Q: One tyrosine sits amid the strands that form this site on the target, UniProt P30636. How does the starting nanobody meet it?

Target: MSKKLKPFEILEDSCASVCIWLNGEPTAISNRAENLWNKAKYRVATDGAVNEILKRKSFVEWPHIICGDFDSINKQIDTKNAKVVHLPDQDYTDLSKSVQWCLEQKTLTSWEFENIVVLGGLNGRFDHTMSTLSSLIRFVDSQTPVIVLDSRNLVLAVPTGDSNLDVNLEMTTKMCGIIPIVQKETIVSSIGLKYEMENLALEFGKLISTSNEVTTSQVFLKSSSSLIFSIELENWVYKLDSL

Nanobody: EVQLVESGGGLVQPGRSLTLSCAASGFTFSSYYMGWYRQAPGKQRELVAAIYSGGKLYADSVKGRFTISRDNAKNSIYLQMNSLRPEDTALYYCATYFRGEWYSSGYDYWGQGTQVTVSS

The two are predicted to dock like this:
């Protein structure tokens, strides 16, 4: 059966998300992202993000959770009422560890949320951006969607098989990409794009779909492997985003 | 030498059909994405349809009306155009995508084009 993906819910319904703030470049955090963070049901900051949050303390709420391995920060920083969670595994990225921990809270505690929104994973060092994409693919089959967002981009993984993607056309320029980042040939069919595919082979290093365009609010994708779907957000001016 | 030769254009009435052909030579035909582009007067060249290994891509403006196909034995691709509209009036080019980007003007070879005019 088709999997229903509703990545714009994070922008339309602010009350049921976990927001993870990763360490990122300061210019990547928009007013939209600050609003998402402040409205999130649970706010989770990685240890690398704490300094950026402190710089913005007049504009952003303090985290509920501060997590990480804590190897390189001042251990005497006032955590206030945030719960500190030690995630020491050096074999996984901060993003993967924090997402996994949040998913565990859904089954092990009374946490209730419908989405995980990640801030700060698409800028700065390019290898960190690649790591973010790898983590999205790792969690593609999670029942709780993981969506990465910055000032210009909304990015998610699309699983193997049939998917229906709900798009809020008013919140996007409609420019989108369908990126076959898994290291094999990926056969794609689609409905609702300016350039529609019928069993077209995509493969990183051969053919990717960039500068495509969403034409409907319901986009169908059938894929033989997991994909990265990216879509450009409307209203580039950060300080004009509504609260 | 690489050559792409289009044929089959003409003047037709709205609602009618045409079949375009592109004969290719000078490269390993089955190894590359092949496609049809069109350029109307005063407009940018736009992708219409593409084919690789049996997989196909169509611009949404032509899906359901146009069909791309390929005959590897004849090194040819075809564009069956049904239910033609005045908006389909354009010079139609066959092209190959050696670089793997189907939006880009950076692929290596074009044909000379064949004119399709849809007018009553």
């Amino acid at each position: 059966m088709s999997k229903k993906l509703k990545p714009f819910e994070i922008l339309e319904d602010s009350c049921a998300s976990v927001c993870i703030w990763l360490n990122g470049e300061p210019t990547a955090i928009s007013n939209r992202a600050e609003n998402l963070w402040n409205k999130a049901k649970y706010r989770v900051a990685t240890d690398g993000a704490v300094n950026e949050i402190l710089k913005r303390k007049s504009f952003v709420e303090w985290p509920h959770i501060i997590c990480g391995d804590f190897d390189s920060i001042n251990k005497q920083i006032d955590t206030k009422n945030a719960k500190v969670v030690h995630l020491p595994d050096q074999d996984y990225t901060d993003l993967s560890k924090s997402v996994q921990w949040c998913l565990e809270q859904k089954t092990l505690t009374s946490w209730e949320f419908e989405n995980i929104v990640v801030l700060g994973g698409l800028n700065g060092r390019f290898d960190h951006t690649m790591s973010t994409l790898s983590s999205l693919i790792r969690f593609v089959d999670s029942q709780t969607p993981v969506i990465v967002l910055d000032s210009r981009n909304l990015v998610l993984a699309v699983p193997t098989g049939d998917s229906n993607l709900d798009v809020n056309l008013e919140m996007t320029t409609k420019m989108c990409g369908i990126i076959p980042i898994v290291q094999k040939e990926t056969i794609v069919s689609s409905i609702g794009l300016k350039y529609e595919m019928e069993n077209l082979a995509l493969e990183f290093g051969k053919l990717i779909s960039t500068s495509n365009e969403v034409t409907t609010s319901q986009v169908f994708l059938k894929s033989s492997s997991s994909l990265i779907f990216s879509i450009e957000l409307e209203n580039w001016v950060y300080k004009l985003d509504s609260l | 030498e690489v050559q792409l030769v289009e044929s089959g254009g003409g003047l037709v009435q709205p609602g009618r059909s045409l079949t375009l052909s592109c004969a290719a030579s000078g490269f390993t035909f089955s190894s590359y994405y092949m496609g049809w582009y069109r350029q109307a007067p005063g407009k940018q060249r736009e992708l219409v349809a593409a084919i690789y290994s049996g997989g196909k891509l169509y611009a949404d403006s032509v899906k359901g009306r146009f069909t791309i196909s390929r005959d590897n034995a004849k090194n040819s691709i075809y564009l069956q155009m049904n239910s033609l509209r005045p908006e389909d009036t354009a010079l139609y080019y066959c092209a190959t995508y050696f670089r793997g980007e189907w939006y880009s003007s950076g692929y290596d070879y074009w044909g000379q084009g064949t004119q399709v005019t849809v007018s009553s």

A: That is target Tyr195, numbering each chain sequentially, with no antibody scheme. Binder Leu47, Leu57, Ala59, Trp102 and Tyr103 gather around it, while binder Lys56, Tyr58 and Asp60 pair their backbones with its strand. These structures and binding effects, however plausible, are computed rather than measured.

Q: What does framework Lys63 to Arg do?

A: It is predicted to diminish binding. Either side chain forms a salt bridge with target Glu196, but binder Asp60 now sits near that like charge, and binder Tyr103 trades target Thr210 and Ser211 for Ser209. Those shifts may explain the cost.

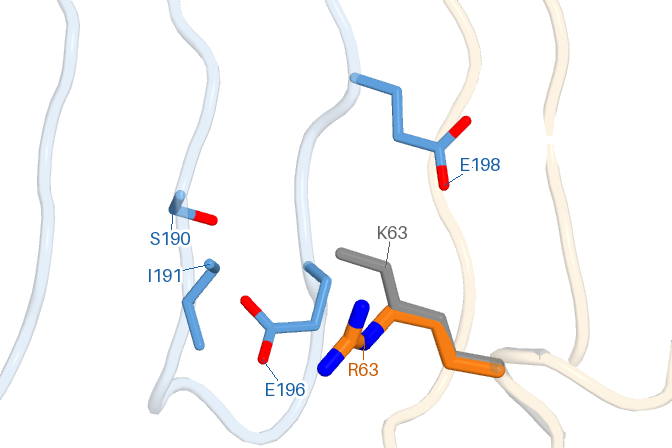
Binder Lys63 (gray) to Arg (orange), with target Ser190, Ile191, Glu196 and Glu198 in blue. Only one of the repeated predictions is pictured each time, with dashes for its possible hydrogen bonds; a bond that most other predictions lack is treated as absent in the text.

Q: And Tyr33 to Ile, Lys56 to His and Tyr103 to Leu, one in each CDR?

A: This variant is expected to reduce affinity sharply. Originally, binder Tyr33 hydrogen-bonds to target Ala201, Lys56 pairs with target Glu198, and Tyr103 lies against target Tyr195. The variant cannot be placed reliably, and no single mutation can be blamed.

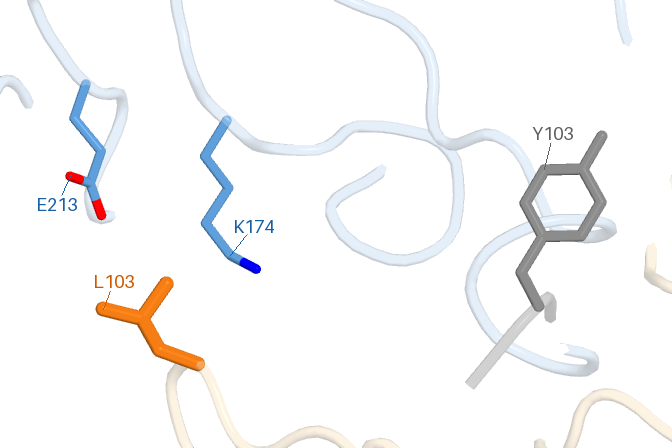
Binder Tyr103 to Leu, the old binder overlaid on the new pose, with target Lys174 and Glu213.

Q: What about Thr96 to Arg, Phe98 to Ser and Tyr107 to Phe in CDR3?

A: They are predicted to be strongly deleterious, so the starting design remains the baseline. None of the original residues holds the target steadily, yet the binding pose becomes uncertain. Contacts don't explain this; the loop's shape may change.

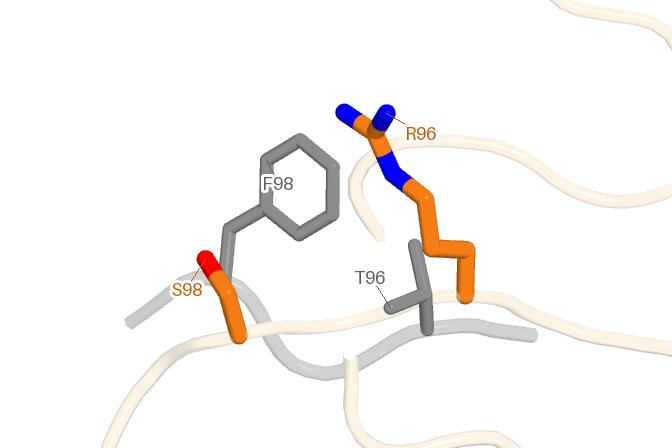
Binder Phe98 to Ser and Thr96 to Arg, with no target residue close enough to draw.

Q: And Phe98 to Thr, Arg99 to Ser and Tyr103 to Thr, also in CDR3?

A: This set is predicted to boost binding and becomes the baseline. Binder Tyr103's contacts with target Tyr195 and Thr210 through Asn212 disappear, as does Arg99's brush with target Lys206. None of the replacements engages the target consistently, so the contacts leave the gain unexplained.

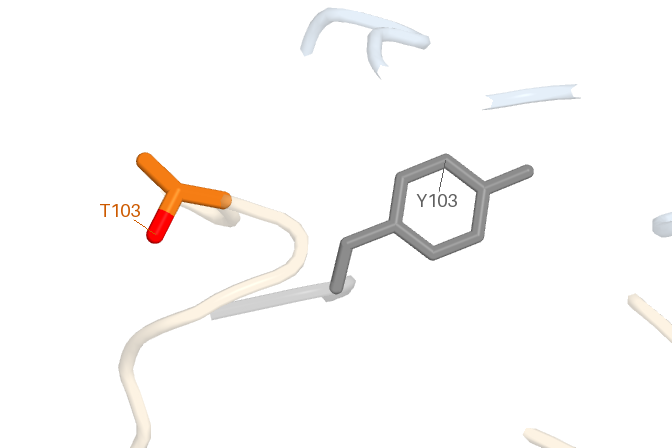
Binder Tyr103 to Thr, the old binder overlaid on the new pose, with no target residue in range.

Q: Suppose CDR2 takes Ser53 to Glu and Gly54 to Gln, while CDR3 takes Thr96 to Arg, Glu101 to Ser and Tyr107 to Phe?

A: Together they are expected to enhance affinity, and all are kept. Where binder Glu101 only grazes target Lys206, serine hydrogen-bonds to target Thr210 and to the backbone at Ile208 and Thr210. Binder Gly100 gains backbone pairing with target Ile208, and binder Thr103 reaches target Tyr195 and Thr210.

A small polar residue plausibly lets CDR3 settle against this strand, though this variant doesn't isolate it. Gln54 just skims target Glu198, and the other replacements make no lasting contact. Arg96 and Phe107, part of an earlier unfavorable set, are apparently tolerable here.

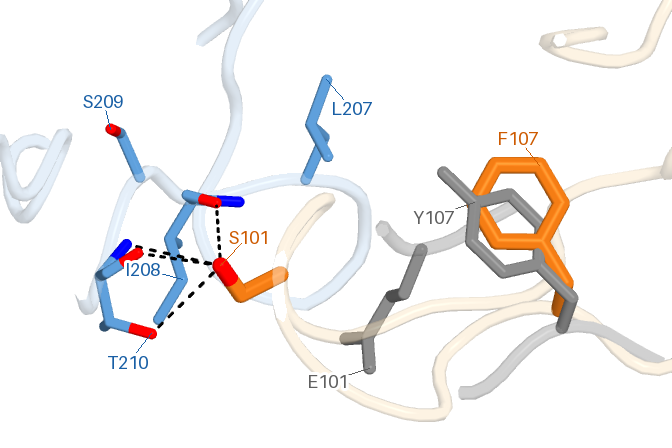
Binder Glu101 to Ser and Tyr107 to Phe, the old binder overlaid on the new pose, with target Leu207 through Thr210.

Q: How do Leu57 to Ile in CDR2 and Tyr97 to Trp in CDR3 fare?

A: The pair is predicted to be deleterious and is dropped. Isoleucine keeps target Tyr195 and Leu200 but loses Met197. Tryptophan stays against target Leu207 but loses the hydrogen bond to Lys206's backbone, perhaps for want of tyrosine's hydroxyl. Binder Lys63's salt bridge also goes. Either mutation could be responsible.

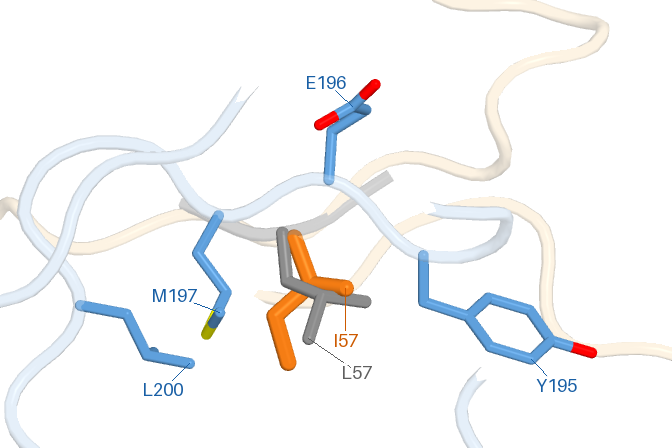
Binder Leu57 to Ile, with target Tyr195, Glu196, Met197 and Leu200.

Q: What of Thr103 to Val alone?

A: It is predicted to be neutral, so threonine stays. The similarly shaped valine still rests on target Tyr195 and Ser211 but lacks the hydrogen bond to Thr210's backbone, suggesting that this bond adds little.

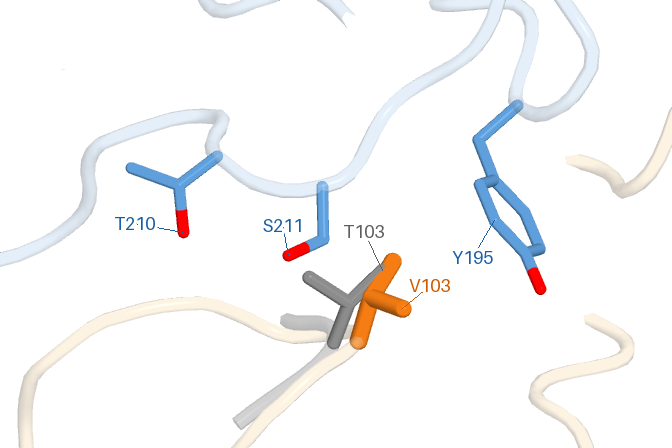
Binder Thr103 to Val, with target Tyr195, Thr210 and Ser211.

Q: And Ala59 to Val in CDR2, with Lys63 to Arg?

A: Affinity is expected to stay about level, and the baseline stands. Valine adds contact with target Lys194 beside Tyr195, while arginine touches target Glu196 without the salt bridge. Gains and losses may cancel.

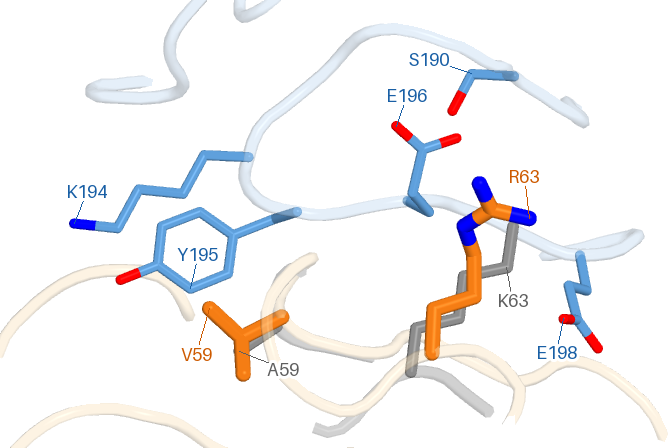
Binder Lys63 to Arg and Ala59 to Val, with target Lys194, Tyr195, Glu196 and Glu198.

Q: What if Ala59 to Val comes with Gln54 to Lys instead?

A: That is predicted to be slightly beneficial, and both join the baseline. The larger valine again reaches target Lys194. Lysine, like glutamine, only brushes target Glu198, though its positive charge may suit that acidic neighbor. Neither earns the credit alone.

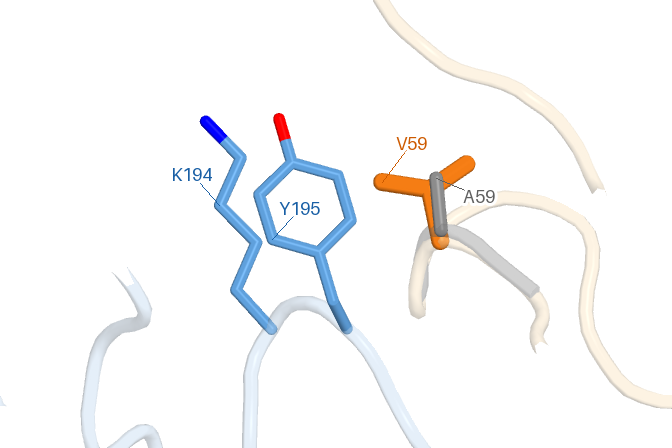
Binder Ala59 to Val, with target Lys194 and Tyr195.

Q: How about Tyr52 to Val in CDR2, with Tyr97 to Lys and Gly100 to Asp in CDR3?

A: These are predicted to diminish binding and are discarded. Aspartate leans on target Leu207 but loses glycine's backbone pairing with Lys206 and Ile208, possibly because a side chain crowds the strand. Lysine loses tyrosine's hydrogen bond to target Lys206. Position 52 shifts from target Ala201 to Leu200 and Leu207, and binder Tyr33 lets go of Ala201 and Leu207.

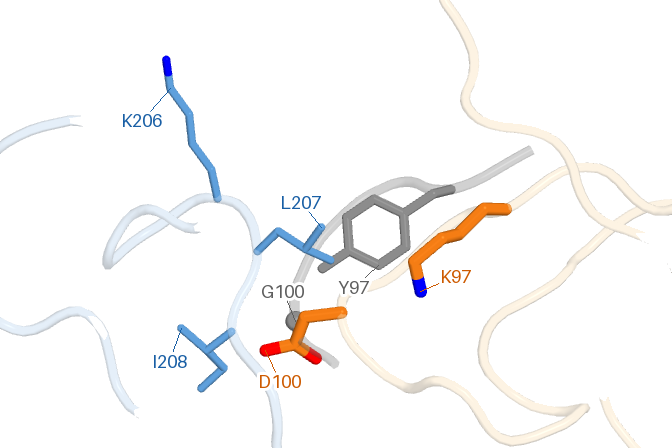
Binder Gly100 to Asp and Tyr97 to Lys, with target Lys206, Leu207 and Ile208.

Q: And Lys63 to Arg with Ser99 to Leu in CDR3?

A: Predicted binding hardly changes, so neither is kept. Arginine preserves the salt bridges that lysine now makes with target Glu196 and Glu198. Leucine gives up only a faint contact with target Lys206, although neighboring Gly100 and Ser101 lose some hydrogen bonding.

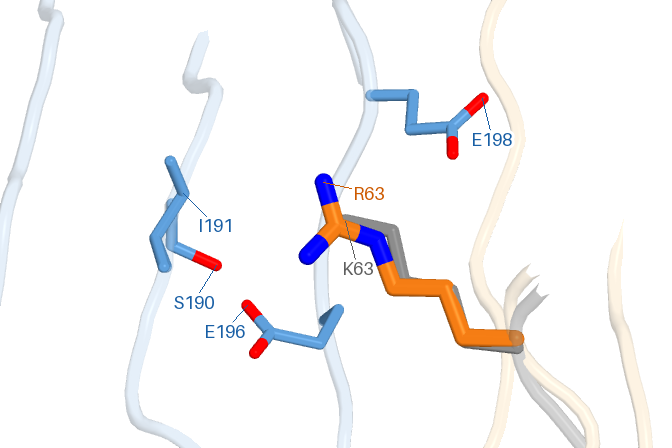
Binder Lys63 to Arg, with target Ser190, Ile191, Glu196 and Glu198.

Q: What does Ser101 to Ile do by itself?

A: It is expected to reduce affinity, so serine stays. Isoleucine touches target Thr210 but has no hydroxyl to hydrogen-bond with it, and binder Gly100 loses its pairing with target Ile208. This supports the inference that the position favors something small and polar.

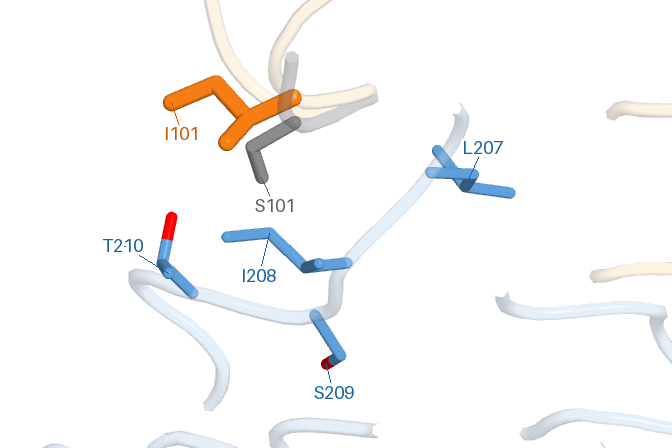
Binder Ser101 to Ile, with target Leu207 through Thr210.

Q: And Met34 to Tyr in CDR1, with Lys63 to Arg?

A: The variant is predicted to be neutral, leaving the baseline in place. Neither residue at 34 engages the target steadily. Arginine exchanges the salt bridge to target Glu198 for a hydrogen bond to Ser190's backbone, while binder Tyr33 loses contacts and Tyr52 shifts.

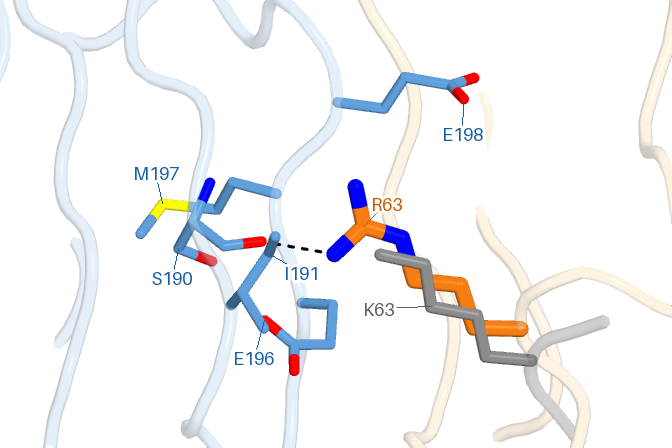
Binder Lys63 to Arg, with target Ser190, Glu196, Met197 and Glu198.

Q: What about Lys63 to Arg with Thr103 to Val?

A: Little change in affinity is expected, and neither is adopted. Valine settles against target Tyr195 and Ser211, whereas threonine in this baseline only grazes Thr210 and Ser211. Arginine loses lysine's salt bridges, which may offset that packing.

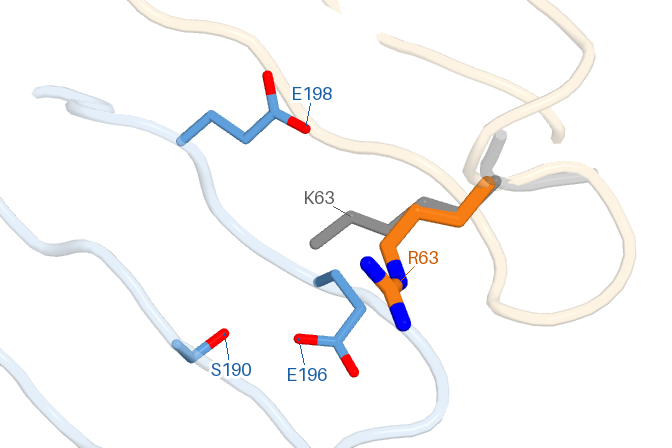
Binder Lys63 to Arg, with target Ser190, Glu196 and Glu198.

Q: Which design comes out best overall?

A: The baseline with Lys54 and Val59, which also carries Glu53, Arg96, Thr98, Ser99, Ser101, Thr103 and Phe107. It is predicted to bind far better than the start, with moderate confidence in the modelled interface.

Its sequence: EVQLVESGGGLVQPGRSLTLSCAASGFTFSSYYMGWYRQAPGKQRELVAAIYEKGKLYVDSVKGRFTISRDNAKNSIYLQMNSLRPEDTALYYCARYTSGSWTSSGFDYWGQGTQVTVSS

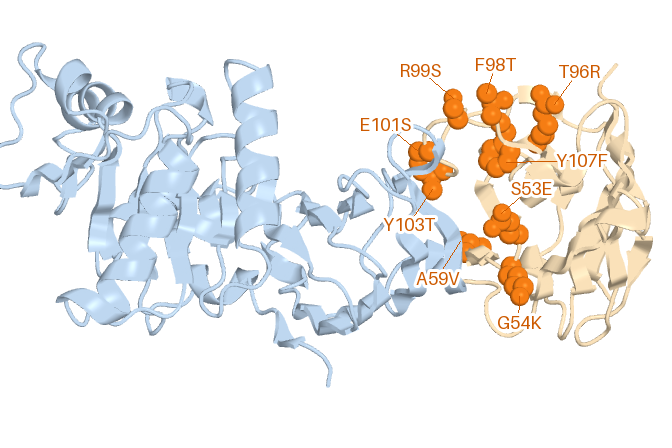
The final complex, target pale blue and binder pale orange, with side chains that differ from the start as orange spheres.

Q: So what does this target want from a binder?

A: The predictions favor backbone pairing along two stretches: binder Lys56, Tyr58 and Asp60 with target Glu198, Glu196 and Lys194, and binder Gly100 with target Lys206 and Ile208. They favor hydrophobic side chains nearby, with binder Leu47, Leu57 and Val59 around target Tyr195, and binder Tyr33 and Trp102 over target Leu200 and Leu207.

In CDR3, they favor tyrosine at 97, glycine at 100 and a small hydrogen-bonding residue at 101, while 103 accepts threonine or valine. Binder Lys63 suits target Glu196 and Glu198, and arginine there offers no predicted advantage. Avoid a bulky hydrophobic residue at 101, and be wary of combinations that disturb Tyr33, Leu57, Tyr97 or Gly100, although their individual contributions remain unresolved.